Nanobody design against a molybdopterin oxidoreductase

The target is a molybdopterin oxidoreductase from the Terrabacteria group, and the sequence used here may be a single domain of it. The site lies mostly on beta strands, where a hydrophobic patch of isoleucine and leucine is bordered by small, polar and charged residues.

Target sequence: MGEGTPVLLQTIVEFEGKGFFNPQMLDLRYVVPANRTTGMLYFRAGSTISSLVNVSILRNGQVLRYFPVAADSAIHVSLAIVEEHPAGTVLDVCVAGEGSGLLILDLGYLEV

Starting nanobody (VHH): EVQLVESGGGLVQAGGSLRLSCVASGITIEDEVMAWYRQPPGNERDWVATIVGDKTFYADSVKGRFTVSRDNAKNTLYLQMNSLEPEDTATYYCWDIFGDIWGQGTLVTVSS

Here is the predicted structure of the unmutated complex.
């Protein structure tokens, strides 16, 4: 029996928004390793930005999930349905919004 | 059961200094992402400072004048405020970002 290997990706971003139609790619890329399958287990975000921001997870350049974060708020999402991503899948994170401030991201993946 | 209690506010002359305290119970402050916010009279809450591990982040309006720190042995978050200006007048709150717990606030009044 193979047990999963947790992969934790964390970043602190001093974000300067350029609008909801101008998402900015974060330096938080994860590529599913060869001979592995990965699922996203949770997403956490805290924001000190005084307006709504939208955090997007991209799979191979296409939006997979949206996680909107209200002004001066935090969200915690434990994913009940874990979509499996095959080896070589590229997962990226983008943020869009009008305001500026601090964005704290904490993503949990499980490699099997 | 989790509580954050601010203290140290008061009336101070412009150019003066104050140190605010935020005593935590029910959580271990060392493990948390903690922030200070302020709410000027009749206005929205504004972000002031955030501490994450050994890293600190500040709003532009307070950089160089305010310092956030913590004493893990006392489970206490601090905000040292120097060179106070009348526009610093506000109720100051501490916030456990991911725990989504706010303190009750402490009033700082800076007179000219």

All structures and binding outcomes here are predicted from models of the complex, not measured. Numbering is sequential along each chain and follows no antibody scheme.

At the start, the binder's CDR2 covers the hydrophobic patch: Thr50 rests on target Leu102, Val52 on target Ile12, and Phe57 on both, plus Glu14. In CDR3, Trp95 meets target Asp72 and Ser73, Ile97 lies against target Gly46, and Phe98 contacts target Arg44, Ala45, Gly46, His76 and Ile104, with a backbone hydrogen bond to His76. From the framework, Tyr37 hydrogen bonds to target Asp72, and Trp47 covers target Thr48 and Leu102. Each step mutates the binder and is compared with the parent sequence, meaning the best design so far.

Step 1 makes T50S, V52M and F57E in CDR2, and predicted binding is much weaker. The variant has no reliable pose, so its new contacts are unknown. The original side chains cover target Ile12 and Leu102, and a glutamate in place of Phe57 may both remove hydrophobic cover and bring a like charge near target Glu14.

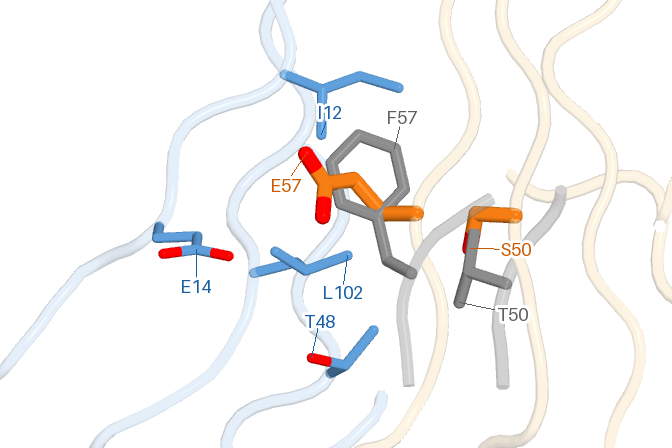
F57E and T50S, with old side chains in gray and new ones in orange, beside target Ile12, Glu14, Thr48 and Leu102 in blue. Dashes in these pictures mark polar contacts in a single prediction; only those that persist from model to model count as bonds in the text.

Step 2 pairs V52W with I97V, for a predicted loss. The tryptophan extends beyond target Ile12 to Gln10, Thr11 and Ile104, while binder residue 97 trades target Gly46 for Ile104. Binder Phe57 loses target Glu14, and binder Phe98 loses target Gly46. Broader contact at one position does not guarantee a better interface overall.

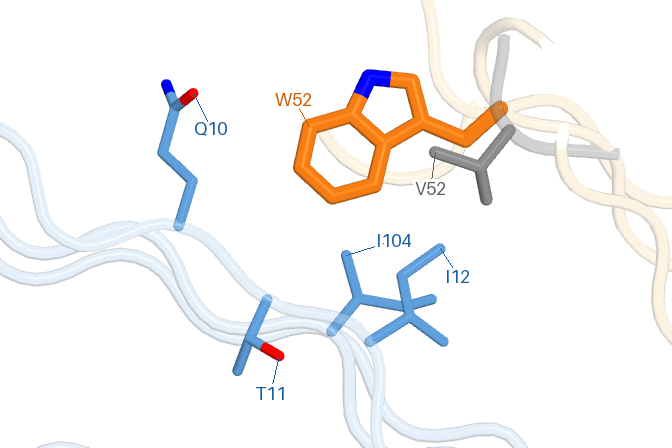
V52W with target Gln10, Thr11, Ile12 and Ile104.

Step 3 combines V52W with K55P, and the predicted loss is large. Binder Lys55, in CDR2, only grazes target Ile12 in the parent sequence, and the variant cannot be placed with confidence. Proline could alter the loop's shape, but so slight an original contact does not explain the result.

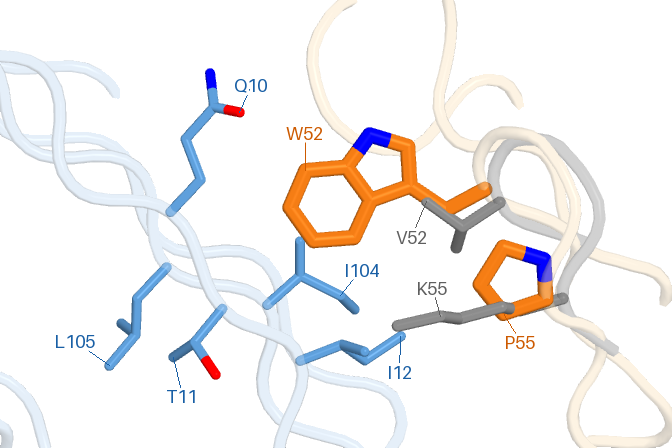
V52W and K55P near target Gln10, Thr11, Ile12, Ile104 and Leu105.

With V33Y and W95Q in step 4, predicted binding is far weaker. Binder Val33, in CDR1, sits at the edge of target Ile104, and binder Trp95 lies against target Asp72 and Ser73. No dependable complex emerges for the variant. Tyrosine may crowd the interface, or glutamine may fail to replace the broad face of the indole ring.

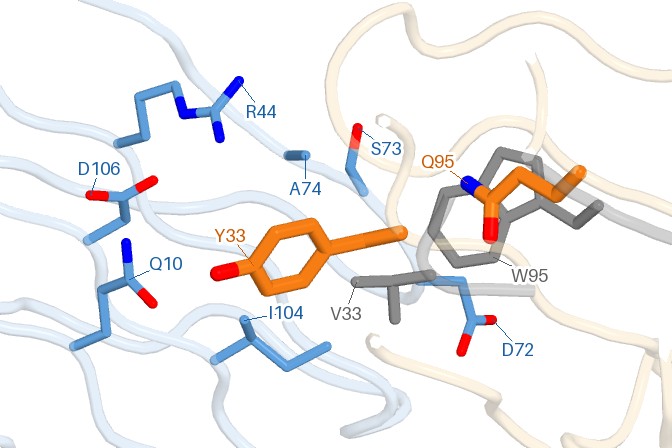
W95Q and V33Y among target Gln10, Arg44, Asp72, Ser73, Ala74, Ile104 and Asp106.

Step 5 introduces T50V and V52W, giving a predicted gain. Binder Val50 keeps the contact with target Leu102, now offering a methyl group where threonine has a hydroxyl. Binder Trp52 spans target Gln10, Thr11, Ile12 and Ile104. In CDR3, Ile97 picks up target Ile104 and Phe98 loses target Gly46. A more hydrophobic face plausibly suits this patch, although the same tryptophan appears in two predicted losses, so its partner mutation matters. Both mutations enter the parent sequence.

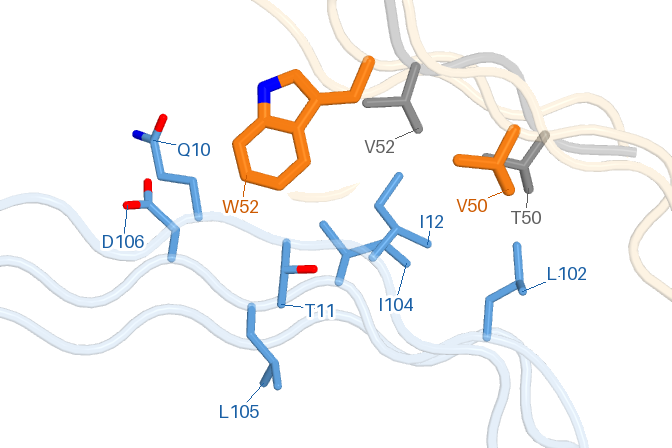
V52W and T50V with target Gln10, Thr11, Ile12, Leu102 and Ile104 through Asp106.

Step 6 makes F57G and F98Y, and predicted binding is much weaker. Binder Tyr98 retains the phenylalanine's contacts with target Arg44, Ala45, Ala74 and Ile104, and adds hydrogen bonds to the target backbone at Gly46 and Ile104. Binder Gly57, however, gives up target Ile12 and Glu14 and scarcely reaches Leu102. Although binder Trp47 and Lys55 gain contacts, the missing side chain may outweigh these additions. The tyrosine's own effect is unresolved.

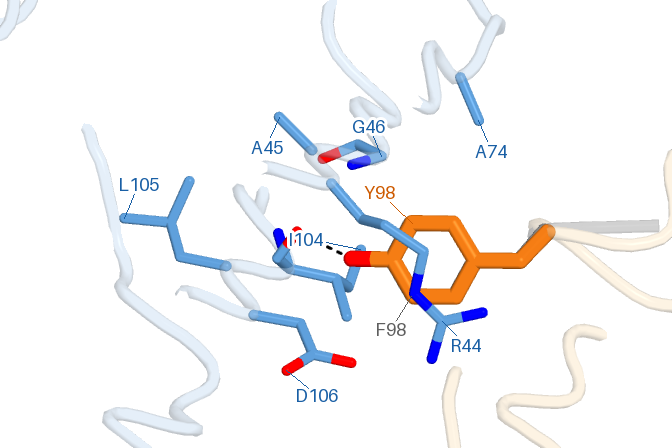
F98Y beside target Arg44 through Gly46, Ala74 and Ile104 through Asp106.

In step 7, W95Y and I97W bring a large predicted loss. The parent sequence sets Trp95 against target Asp72 and Ser73 and Ile97 against target Ile104, while the variant's placement is uncertain. The smaller ring at 95 may cover too little, or the bulky one at 97 may not fit.

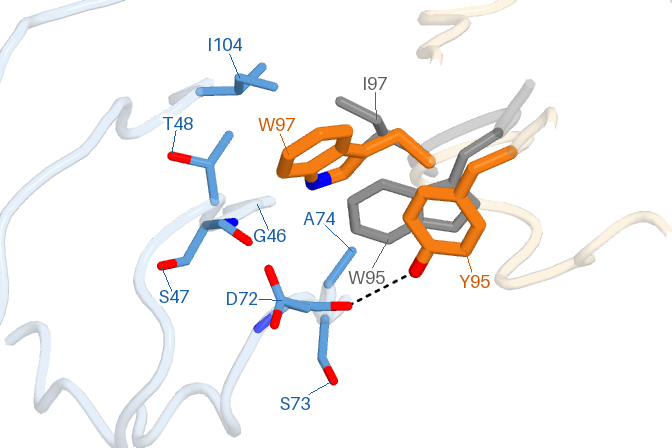
I97W and W95Y with target Gly46 through Thr48, Asp72 through Ala74 and Ile104.

Step 8 tries V33F with W52T, and predicted binding is far weaker. The model finds no convincing pose. Threonine is probably too short to reproduce the tryptophan's reach across target Gln10, Thr11, Ile12 and Ile104, and phenylalanine adds bulk where binder Val33 already meets target Ile104.

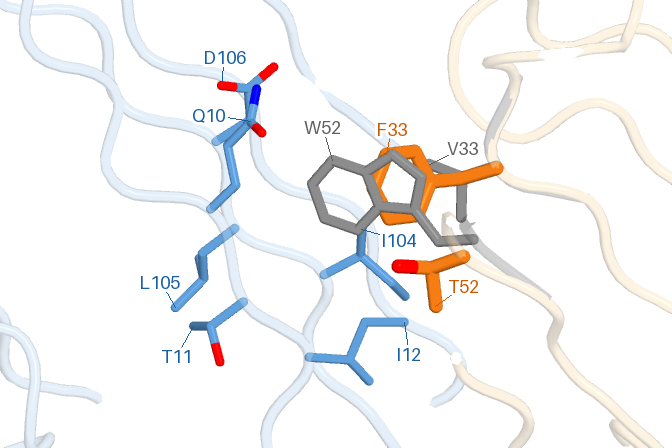
W52T and V33F, laid onto the earlier design's pose, with target Gln10 through Ile12 and Ile104 through Asp106.

Step 9 makes K55P and F57N, and predicted binding is stronger. Binder Lys55 only brushes target Gln10 and Thr11, and Pro55 has no lasting contact. Binder Asn57 stays on target Ile12 and Leu102 but leaves Glu14. These contacts do not readily explain the gain. Proline may steady CDR2 in this setting, though it accompanies a loss in step 3, where the binder has Thr50 and Phe57. Both mutations are carried forward.

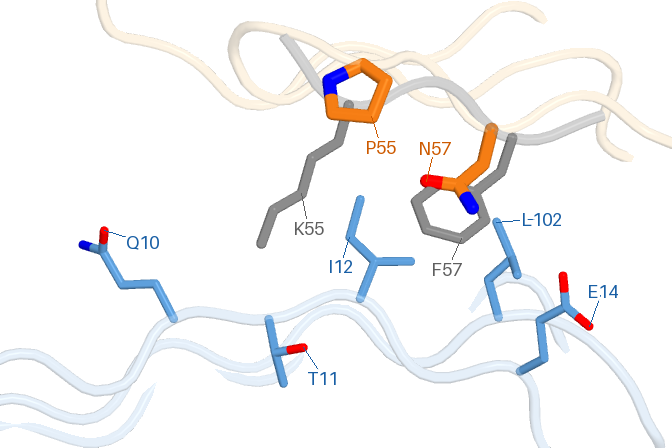
F57N and K55P near target Gln10, Thr11, Ile12, Glu14 and Leu102.

W52R, N57F and F98A, in step 10, produce a large predicted loss. Binder Trp52 by now also reaches target Leu105 and Asp106, while binder Phe98 covers target Arg44, Ala45, Ala74 and Ile104. The variant has no trustworthy pose. Removing both broad aromatic contacts seems a likelier cause than restoring Phe57, which earlier parent sequences accommodate.

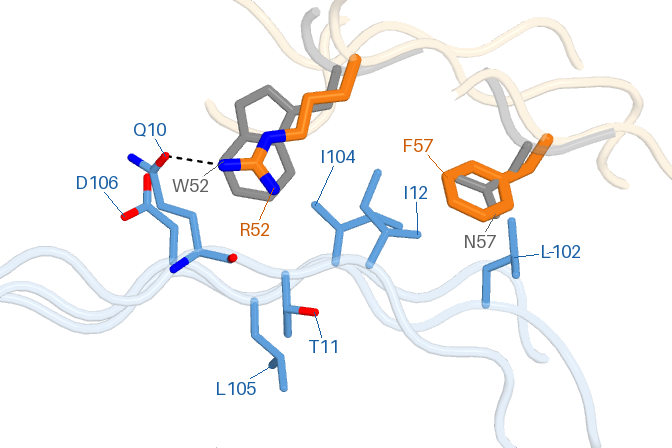
W52R and N57F with target Gln10 through Ile12, Leu102 and Ile104 through Asp106.

Step 11 combines N57S, I97P and F98L, and predicted binding is much weaker. The new contacts cannot be read reliably. Serine shortens the side chain facing target Ile12 and Leu102, proline constrains CDR3 beside target Ile104, and leucine removes the ring next to target Arg44. Any of these could contribute.

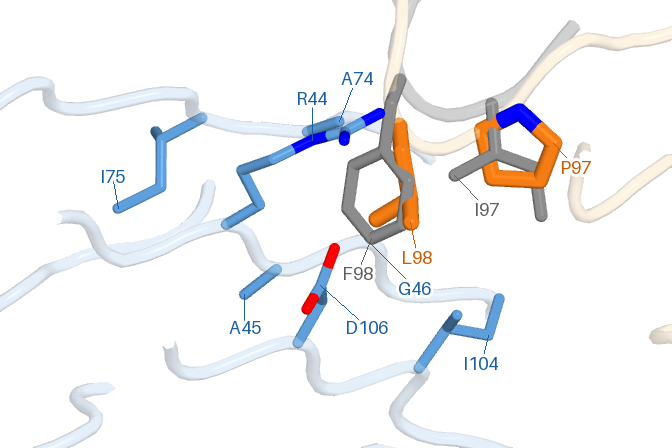
F98L and I97P beside target Arg44 through Gly46, Ala74, Ile75, Ile104 and Asp106.

Step 12 pairs I97M with F98L, for another large predicted loss. Binder Met97 keeps target Ile104 and adds Gly46, while binder Leu98 keeps target Arg44, Ala45 and Ile104 but misses Ala74. Elsewhere, binder Val50 gains target Ile104, but Trp52 leaves target Leu105 and Asp106, and Tyr37 leaves target Thr48. This suggests that CDR3 side chains affect how the whole nanobody sits.

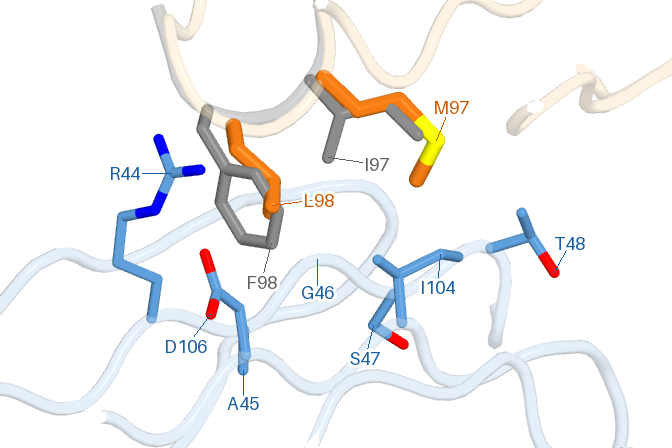
F98L and I97M with target Arg44 through Thr48, Ile104 and Asp106.

After W95S and I97V in step 13, predicted binding is far weaker. No clear binding arrangement emerges. Valine at 97 can reach target Ile104, as step 2 shows, so suspicion falls mainly on removing the indole from target Asp72 and Ser73.

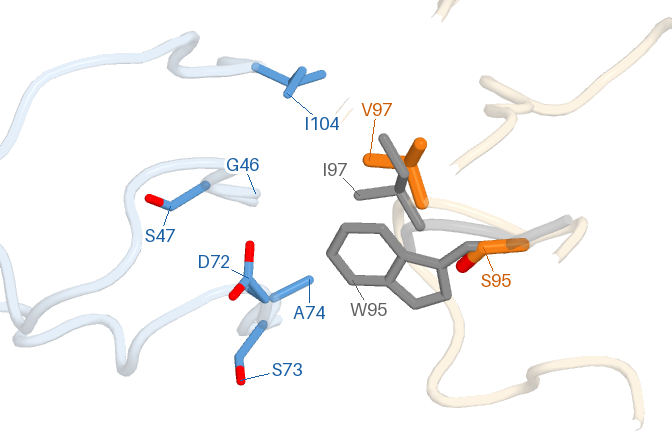
I97V and W95S, laid onto the earlier design's pose, with target Gly46, Ser47, Asp72 through Ala74 and Ile104.

Step 14 joins W95S to F98M, and the predicted loss is again large. Binder Ser95 makes no persistent contact, and binder Met98 keeps target Arg44, Ala45 and Ile104 while exchanging Ala74 for Gly46. Binder Tyr37 loses its packing against target Thr48 and Asp72, and binder Asn57 loses target Ile12. The two aromatic side chains may help hold other parts of the binder against the site.

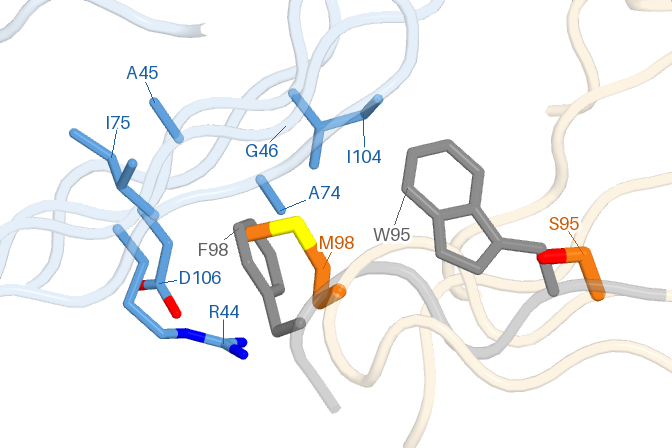
F98M and W95S with target Arg44 through Gly46, Ala74, Ile75, Ile104 and Asp106.

Step 15 makes V50T and N57G, leaving predicted binding much weaker. Both original residues touch target Leu102, and binder Asn57 also meets target Ile12. The variant's pose is uncertain, but restoring a hydroxyl and deleting a side chain would plausibly leave this nonpolar patch less well covered. Glycine may also loosen CDR2.

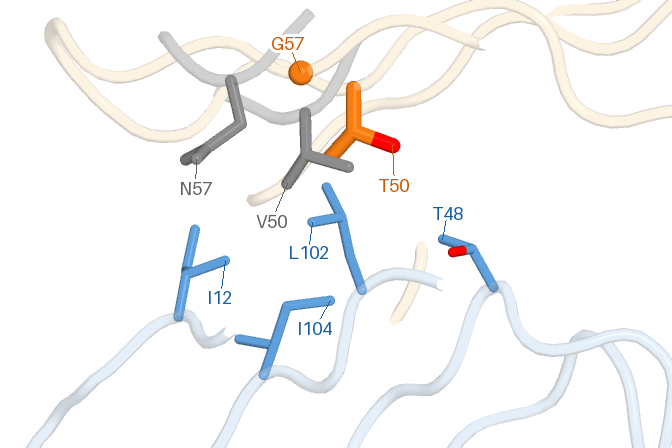
V50T and N57G near target Ile12, Thr48, Leu102 and Ile104.

Step 16 introduces G53D, N57F and I97V, and predicted binding is essentially unchanged. Binder position 53, in CDR2, has no stable target contact as either residue. Binder Phe57 keeps target Ile12 and Leu102, and binder Val97 keeps target Ile104. Elsewhere in the binder, Val50 gains target Ile104 and Phe98 loses target Ala74. The similar contacts fit the similar outcome, and the parent sequence stays as it is.

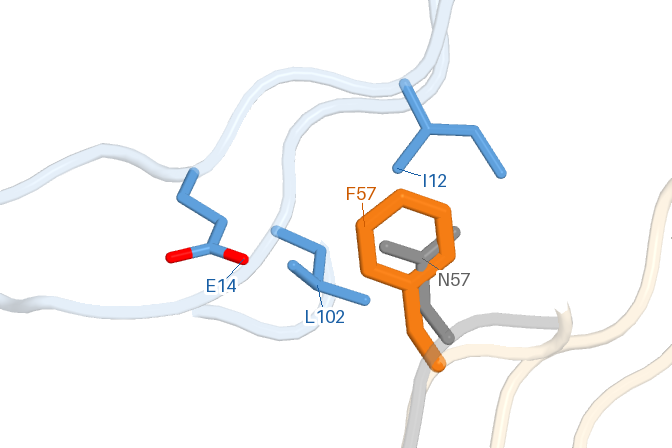
N57F with target Ile12, Glu14 and Leu102.

Step 17 combines V33A, N57F and I97V, for a predicted gain. Binder Phe57 and Val97 make the same contacts as in step 16, and Phe98 again loses target Ala74. Binder Ala33 only skims target Ile104, which valine presses against. The two variants differ only at 33 and 53, pointing to the alanine, the absence of the aspartate, or both. A smaller residue may give its neighbors room, though no new contact confirms this. All three mutations join the parent sequence.

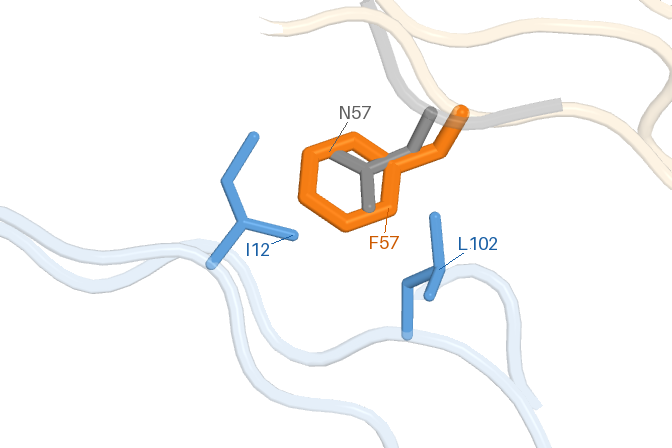
N57F beside target Ile12 and Leu102.

With F57L and W95K in step 18, predicted binding is weaker. Binder Leu57 retains target Ile12 and Leu102 and adds Glu14. Binder Lys95 hydrogen bonds to the backbone of target Asp72, replacing the tryptophan's packing against Asp72 and Ser73, while binder Asp100 gains target Ser73. A polar bond may be a poor trade for a broad ring, though the leucine could share responsibility.

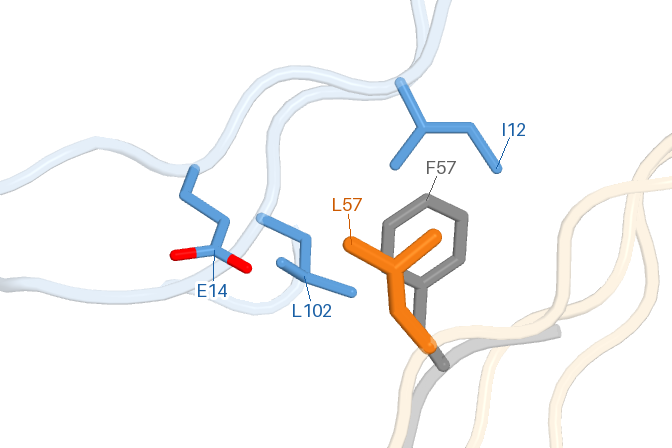
F57L with target Ile12, Glu14 and Leu102.

The best design overall comes from step 17. It carries V33A, T50V, V52W, K55P and I97V, with position 57 back at its original phenylalanine. Its predicted binding is much stronger than that of the starting nanobody, and its interface is modeled with confidence.

Final sequence: EVQLVESGGGLVQAGGSLRLSCVASGITIEDEAMAWYRQPPGNERDWVAVIWGDPTFYADSVKGRFTVSRDNAKNTLYLQMNSLEPEDTATYYCWDVFGDIWGQGTLVTVSS

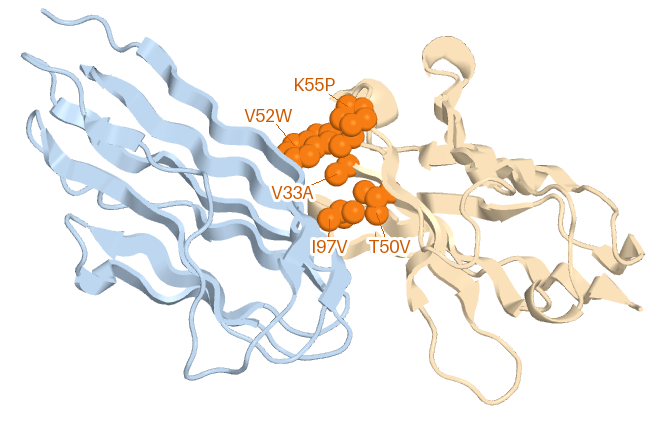
The whole final complex, with the target in pale blue, the binder in pale orange and side chains that differ from the start as orange spheres.

The predictions favor a binder that covers target Ile12, Leu102 and Ile104 with hydrophobic side chains. In CDR2, that means Val50 on target Leu102 together with Trp52, which stretches from target Gln10 and Ile12 to Ile104, Leu105 and Asp106. Binder position 57 does best with a side chain that reaches both target Ile12 and Leu102, as phenylalanine and asparagine do. Pro55 fits this combination without a steady contact of its own.

In CDR3, the predictions favor Trp95 against target Asp72 and Ser73, Phe98 against target Arg44, Ala45, Ile104 and Asp106, and a compact branched residue, valine or isoleucine, at 97. Binder position 33 is best kept small. Framework Tyr37 and Trp47, which are never mutated, complete the interface at target Asp72, Thr48 and Leu102.

The changes to avoid in the binder are replacing Trp52, Trp95 or Phe98, putting an aromatic residue at 33, using glycine, serine or glutamate at 57, and using tryptophan, proline or methionine at 97. Each appears only in predicted losses, but always alongside other mutations, so the evidence is firmer for the combinations than for any single residue.